# Substitutions in a minibinder against plasmid maintenance system killer protein

The starting design is a helical minibinder of 92 residues that lays its second helix against the target, plasmid maintenance system killer protein. All structures and changes in binding described here come from computation, not measurement.

Target: MIQSFADKDVEALFREGKRARRFAAIANVAERKLAQINSARTLADLAAIPGNRFEQLKGGRHGECSIRINDQFRCVFQWHRDGPHDVNIEDYHS

Starting design: DDAYVEAIFAALERLAATPVARAEDPAGEEALQVIAFGVNLLLFWIRRARASGETEKAQRWIARVQGILDHLDPERARPRELNRSLERVIAQ

Predicted structure:
Amino acid sequence: MIQSFADKDVEALFREGKRARRFAAIANVAERKLAQINSARTLADLAAIPGNRFEQLKGGRHGECSIRINDQFRCVFQWHRDGPHDVNIEDYHS
Amino acid sequence: DDAYVEAIFAALERLAATPVARAEDPAGEEALQVIAFGVNLLLFWIRRARASGETEKAQRWIARVQGILDHLDPERARPRELNRSLERVIAQ
């Protein structure tokens, strides 16, 4: 289960379905991806979904994982023993 | 989106009904992993439906999760944990 979020709007989307304006166009897909992150028991669960394009990030972001929302947005999180931490949605084409 | 959730139900109902889901070998353990992940997704959407006041839909989905779990041996660790998770959702 998700242990922490790095962004209040992402947390509100996951916990309450509250759709911040900046997420309005992606909210349905983002909710599905957050549900997958929350429900995954291992990283393999997330990696097995081809549309996720699962990655373990490198360099200065080592320790972070990502799954795709679309060409502009992705979910990012740290995978710890007790579950996902610092879950966020970021624009990776900005 | 109900169509997305319905597709998950259909896939897991098919998988749980197969003999492989009850096997105590690596293929059976893999099938239980897939079922566990899928059931956890369904429980998330059941909670969301209940929170949005869609009580009748949530009850129909609870019954379908119960049907999936009824195919599995409740004495095994994964099915036992899933049954407890479903019970927590019912008690809410």
């Amino acid at each position: 289960m998700i242990q922490s979020f790095a962004d209040k709007d992402v947390e509100a989307l996951f916990r309450e379905g509250k759709r911040a304006r900046r997420f309005a166009a992606i909210a349905n897909v983002a909710e599905r991806k957050l549900a997958q992150i929350n429900s995954a028991r291992t990283l393999a669960d997330l990696a097995a979904i081809p549309g996720n394009r699962f990655e373990q990030l490198k360099g200065g972001r080592h320790g972070e994982c990502s799954i795709r929302i679309n060409d502009q947005f992705r979910c990012v999180f740290q995978w710890h023993r007790d579950g996902p931490h610092d879950v966020n949605i970021e624009d990776y084409h900005s | 989106d109900d169509a997305y959730v319905e597709a998950i139900f259909a896939a897991l109902e098919r998988l749980a009904a197969t003999p492989v889901a009850r096997a105590e070998d690596p293929a059976g353990e893999e099938a239980l992993q897939v079922i566990a992940f899928g059931v956890n997704l369904l429980l998330f959407w059941i909670r969301r439906a209940r929170a949005s006041g869609e009580t009748e839909k949530a009850q129909r989905w609870i019954a379908r999760v119960q049907g999936i779990l009824d195919h599995l041996d409740p004495e095994r660790a994964r099915p036992r944990e899933l049954n407890r998770s479903l019970e927590r959702v019912i008690a809410q």

Along binder helix 2, Phe37, Asn40 and Leu41 gather around target Ser39, while Phe44 and Trp45 rest on target Ala35, and Arg48 pairs with target Glu31. From helix 1, Tyr4 reaches target Arg32 and Gln36. Residues belong to the binder unless marked as the target's, and each variant is compared with its parent, the best design up to that point.

1. In p.Phe37Leu, helix 2 loses a ring that lies against target Gln36, Ser39, Ala40, Asp45 and Ile49. What is the net effect on binding? A loss is predicted, and the parent stays. The variant has no reliable pose, but leucine may be too small to cover this broad patch.

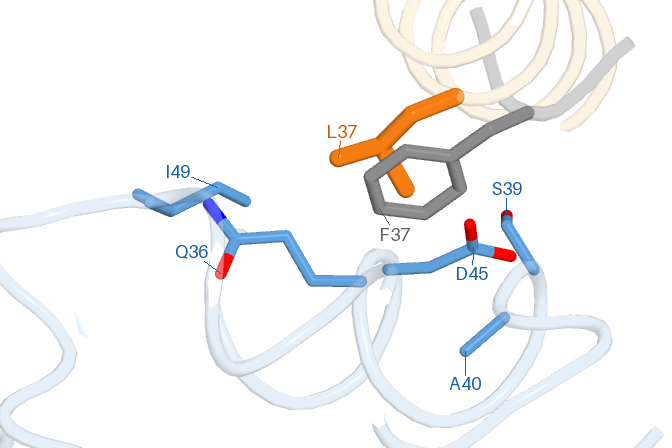
The site of p.Phe37Leu, with the old side chain gray, the new one orange, and target Gln36, Ser39, Ala40, Asp45 and Ile49 blue. In every panel, a dashed line is a polar contact in that particular model; the text follows the consensus of the predictions, so the two can differ.

2. Trp45, on helix 2, rests against target Arg32 and Ala35. Does p.Trp45Glu make the binder stickier? Yes, by prediction, and this variant becomes the parent. Glu45 only grazes target Arg32. Elsewhere, Asp1 gains a backbone hydrogen bond with that arginine and Phe44 meets target Glu31, while Asn40 and Leu41 ease off target Ser39 and Arg48 loses its bond to the backbone of target Phe14. An acid plausibly suits the nearby positive charge better than a bulky ring does.

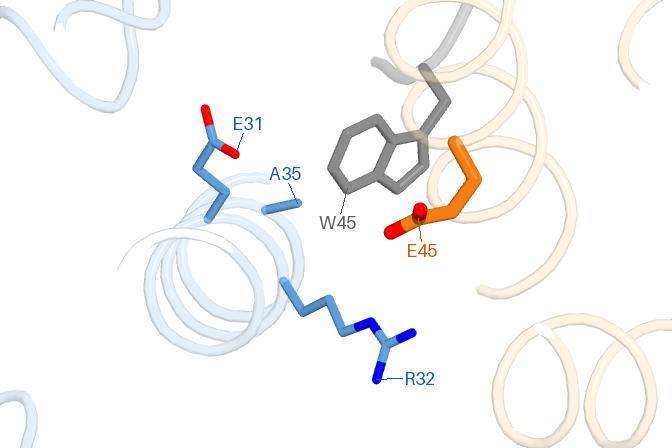
The site of p.Trp45Glu, with target Glu31, Arg32 and Ala35.

3. Tyr4, on helix 1, leans on target Arg32 and hydrogen-bonds to target Gln36, while Gln33, on helix 2, skims target Arg41 and Asp45. Would you regret ordering p.Tyr4Phe with p.Gln33Arg? Probably: predicted binding is far worse, and neither is kept. No dependable pose emerges. Removing the bonding hydroxyl could hurt, as could placing a positive charge near target Arg41, but the effects cannot be separated.

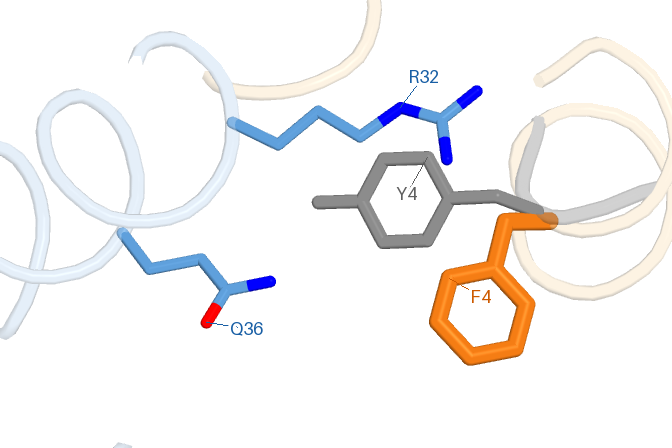
The p.Tyr4Phe substitution laid onto the parent's pose, with target Arg32 and Gln36.

4. On helix 2, Phe37 covers the patch around target Ala40 and Ile49, and Glu45 lightly touches target Arg32. Does combining p.Phe37Tyr and p.Glu45Asp strengthen, weaken or preserve binding? It weakens it greatly, by this estimate, so the parent stands. The variant cannot be placed with confidence. The added hydroxyl may crowd the patch, or the shorter acid may reach the arginine poorly.

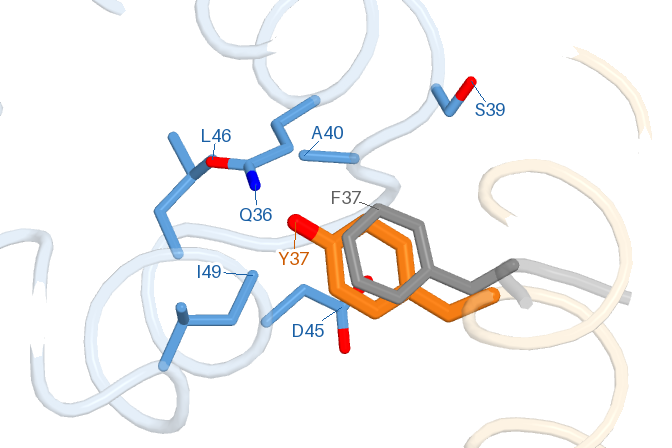
The site of p.Phe37Tyr, with target Gln36, Ser39, Ala40, Asp45, Leu46 and Ile49.

5. Gln33 makes only glancing contact with target Arg41 and Asp45. How would p.Gln33His change the interaction? It is expected to strengthen it, and His33 is carried forward. The histidine lies against both target residues and hydrogen-bonds to each. Its compact ring can both donate and accept hydrogen bonds, which probably suits this oppositely charged pair.

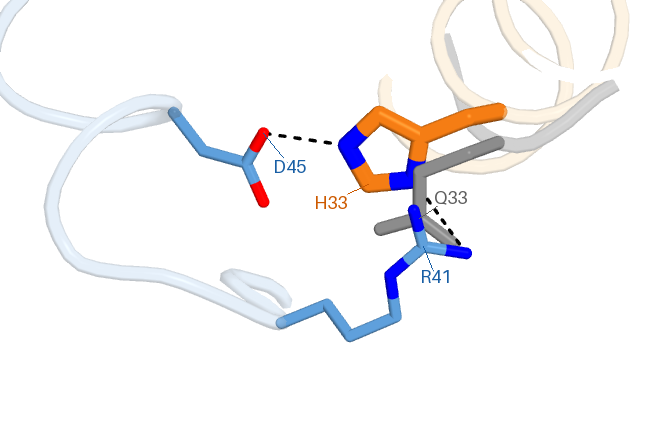
The site of p.Gln33His, with target Arg41 and Asp45.

6. Phe44, on helix 2, sits against target Phe14, Glu31 and Ala35. What does p.Phe44Tyr do to binding overall? The prediction is about unchanged, and the parent keeps phenylalanine. Tyrosine preserves the packing and adds hydrogen bonds to target Glu31 and the backbone of target Phe14. These may only repay the cost of taking the hydroxyl out of water.

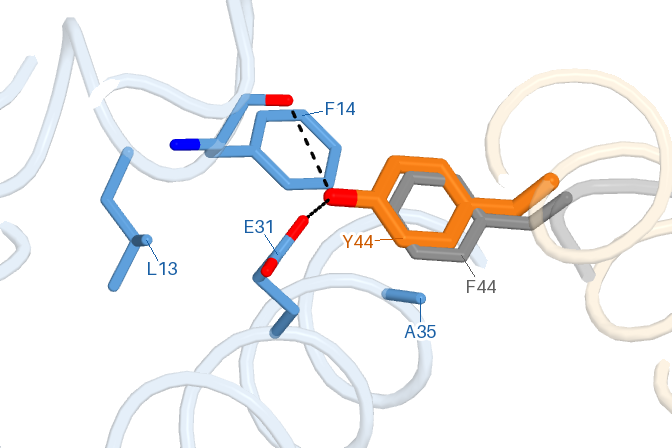
The site of p.Phe44Tyr, with target Leu13, Phe14, Glu31 and Ala35.

7. With p.Phe44Arg, a charged chain replaces the same ring beside target Phe14, Glu31 and Ala35. Is the binder stickier? No, it is predicted to be much less sticky, and the variant is dropped. There is no trustworthy pose to inspect. Although target Glu31 offers an opposite charge, the nonpolar part of this site seems to need an aromatic ring.

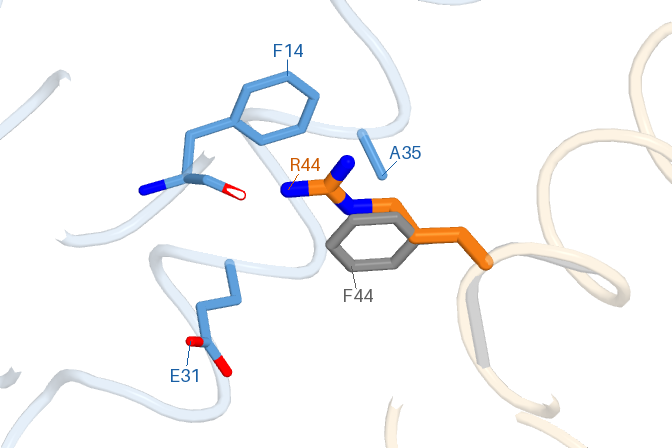
The p.Phe44Arg substitution laid onto the parent's pose, with target Phe14, Glu31 and Ala35.

8. The substitution p.Phe44Asn puts a small amide where the ring meets target Phe14, Glu31 and Ala35. Is this an order you would regret? Probably, since computed binding falls steeply, and Phe44 stays. The binding arrangement is uncertain, but asparagine is likely too short and polar to replace the ring's packing.

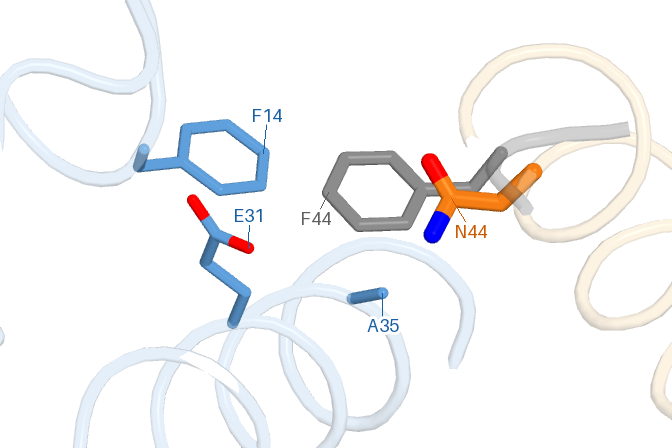
The site of p.Phe44Asn, with target Phe14, Glu31 and Ala35.

9. Ala51, farther along helix 2, has no consistent contact with the target. What is your best estimate for p.Ala51Arg: stronger, weaker or similar binding? Stronger, by this prediction, making it the new parent. Arg51 lies against target Glu16 and forms a salt bridge with target Glu31. Its length and charge appear to engage an acidic area beyond alanine's reach.

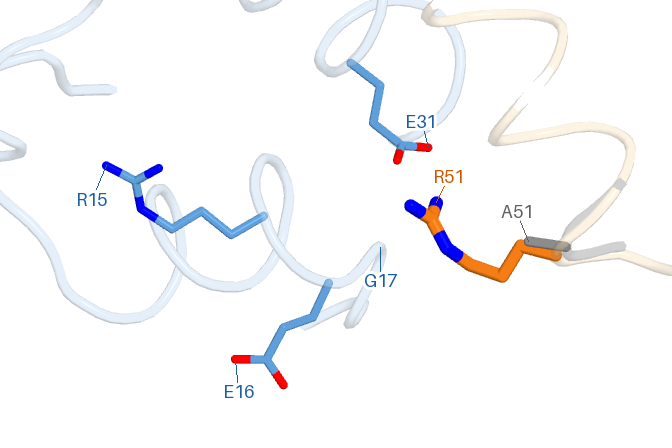
The site of p.Ala51Arg, with target Arg15, Glu16, Gly17 and Glu31.

10. With Arg51 in place, Phe44 still contacts target Phe14, Glu31 and Ala35. How would p.Phe44Tyr change the interaction now? It is predicted to make little difference, so the parent is retained. The hydroxyl again bonds to target Glu31 and the backbone of target Phe14, a reminder that extra hydrogen bonds need not improve a design.

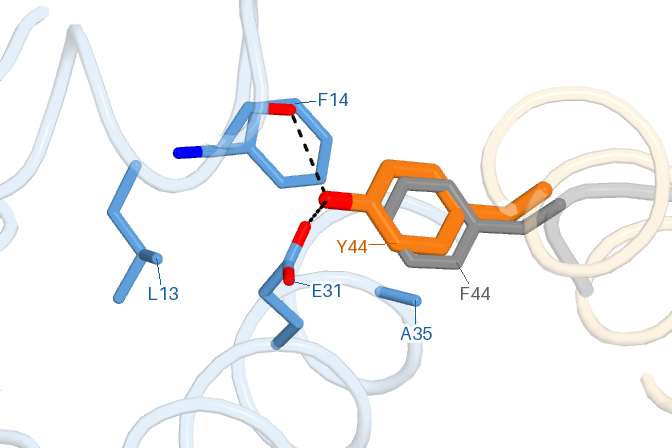
The site of p.Phe44Tyr, with target Leu13, Phe14, Glu31 and Ala35.

11. Val5, on helix 1, makes no lasting target contact, while Phe44 rests on target Phe14, Glu31 and Ala35. What is the net effect of p.Val5Pro together with p.Phe44Tyr? A gain in binding is predicted, and both are carried forward. Pro5 brushes target Arg32, Tyr44 bonds as before, and Glu45 gains a salt bridge with target Arg32. Because tyrosine alone changes little, proline seems to matter, on its own or through the pairing, perhaps by adjusting how the start of helix 1 sits.

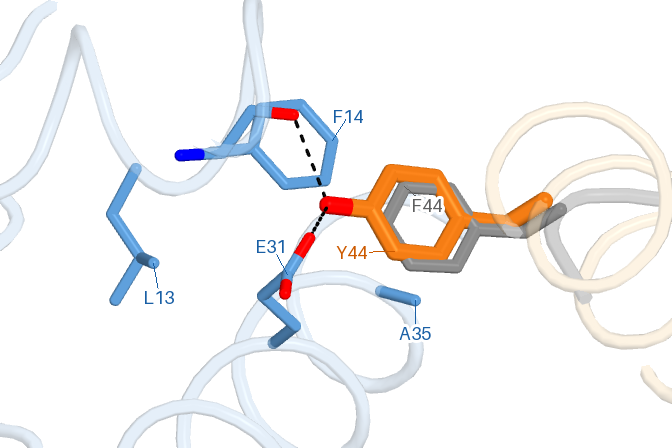
The site of p.Phe44Tyr, with target Leu13, Phe14, Glu31 and Ala35.

12. Glu45 now lies along target Arg32 and pairs with its charge. Does p.Glu45Tyr make the binder stickier? No, it is far less sticky as modelled, and Glu45 stays. Tyr45 hardly reaches the arginine. Asn40 and Leu41 regain contact with target Ser39, but Tyr44 loses its bond to target Phe14 and its packing against target Glu31, and Arg48 loses a hydrogen bond to target Asn28. An aromatic ring here appears both to forfeit the charge pairing and to shift the helix.

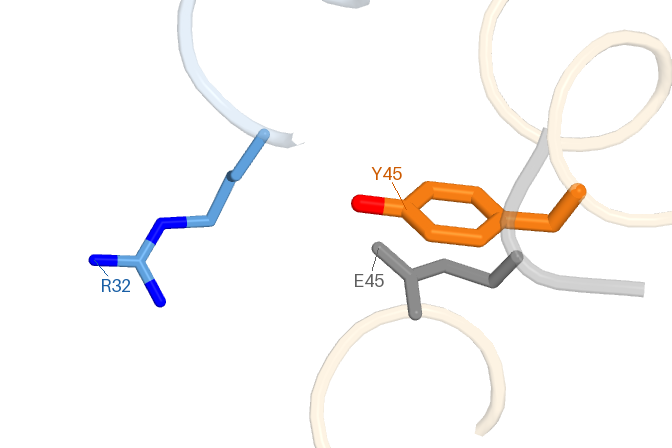
The site of p.Glu45Tyr, with target Arg32.

13. Arg51 rests against target Glu16 and Gly17 and forms a salt bridge with target Glu31. Would ordering p.Arg51Tyr be cause for regret? Probably, as predicted binding drops sharply, and the parent stands. Tyr51 finds no stable contact, and Tyr44 loses its hydrogen bond to target Glu31. A rigid, neutral ring apparently cannot stand in for the flexible, positive chain.

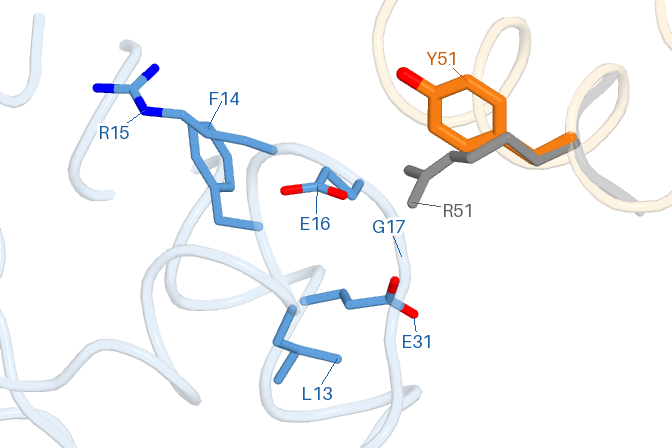
The site of p.Arg51Tyr, with target Leu13 through Gly17 and Glu31.

14. In p.Arg51His, a shorter side chain replaces the arginine touching target Glu16, Gly17 and Glu31. Would you expect binding to strengthen, weaken or hold? It weakens, by this estimate, and Arg51 remains. His51 just grazes target Glu16, and the bond from Tyr44 to target Glu31 again disappears. Histidine probably lacks the reach and steady charge needed for the salt bridge.

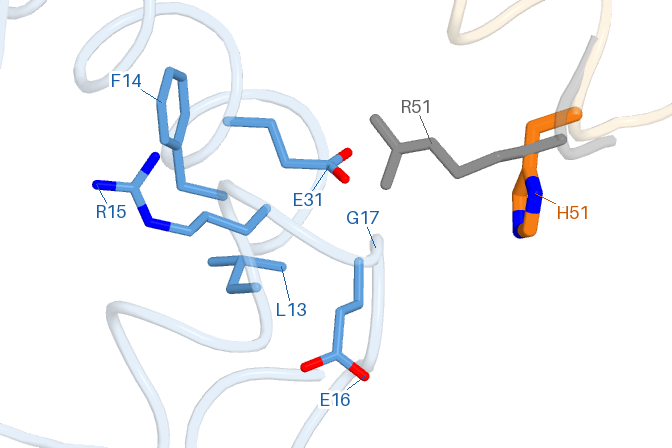
The site of p.Arg51His, with target Leu13 through Gly17 and Glu31.

15. Asn40, on helix 2, only skims target Ser39. How would p.Asn40Tyr affect the interaction? It is predicted to weaken it, so asparagine is kept. Tyr40 touches the same serine just as lightly, and the contacts do not explain the loss.

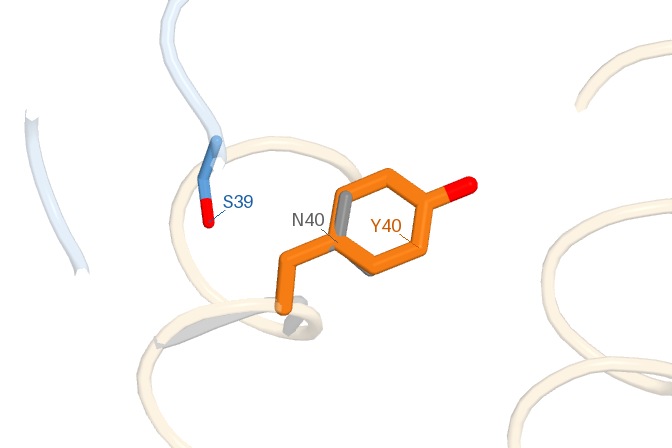
The site of p.Asn40Tyr, with target Ser39.

16. Asp1, in the N-terminal loop, shares a backbone hydrogen bond with target Arg32, and Arg51 engages target Glu16, Gly17 and Glu31. What is the net effect of p.Asp1Leu with p.Arg51Gln? A large loss in binding is predicted, and neither is kept. Leu1 scarcely meets target Arg32, and Gln51 holds no contact. Tyr44 also loses its hydrogen bonds to the target, and Arg48 no longer lies against target Glu31. Losing the charge at position 51 probably contributes, though the share of each substitution is unknown.

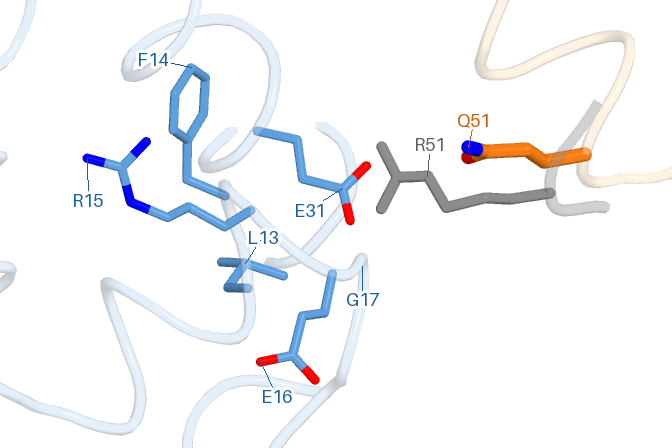
The site of p.Arg51Gln, with target Leu13 through Gly17 and Glu31.

The best design overall is variant 11, which carries p.Val5Pro, p.Gln33His, p.Phe44Tyr, p.Trp45Glu and p.Ala51Arg. It is predicted to bind far better than the starting design, and its interface is modelled with confidence.

Final design: DDAYPEAIFAALERLAATPVARAEDPAGEEALHVIAFGVNLLLYEIRRARRSGETEKAQRWIARVQGILDHLDPERARPRELNRSLERVIAQ

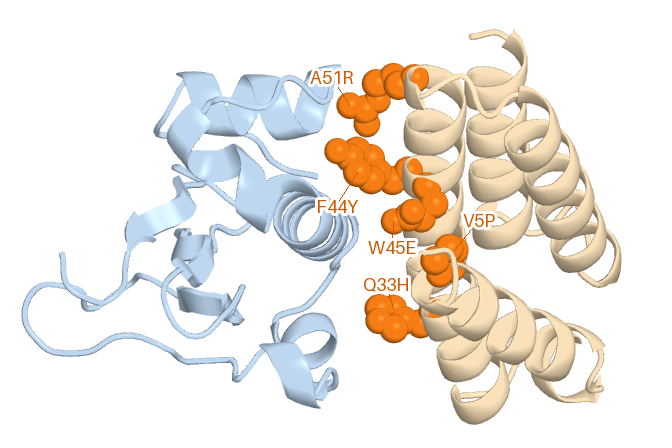
The whole final complex, with the target pale blue, the binder pale orange and side chains that differ from the start as orange spheres.

The predictions favor a binder whose second helix offers aromatic rings at two places: Phe37 on the patch around target Ala40 and Ile49, and phenylalanine or tyrosine at position 44 against target Phe14 and Ala35. Around these, they favor side chains matched to the target's charges: histidine at 33 for target Arg41 and Asp45, glutamate at 45 for target Arg32, and arginine at 51 for target Glu16 and Glu31. Pro5 is favored in the company of Tyr44. Asp1, Tyr4, Leu41 and Arg48 also form part of the interface, although no variant isolates their roles.

The predictions argue against leucine at 37, tyrosine at 40, arginine or asparagine at 44, bulky aromatic rings at 45, and giving up the long, positive side chain at 51.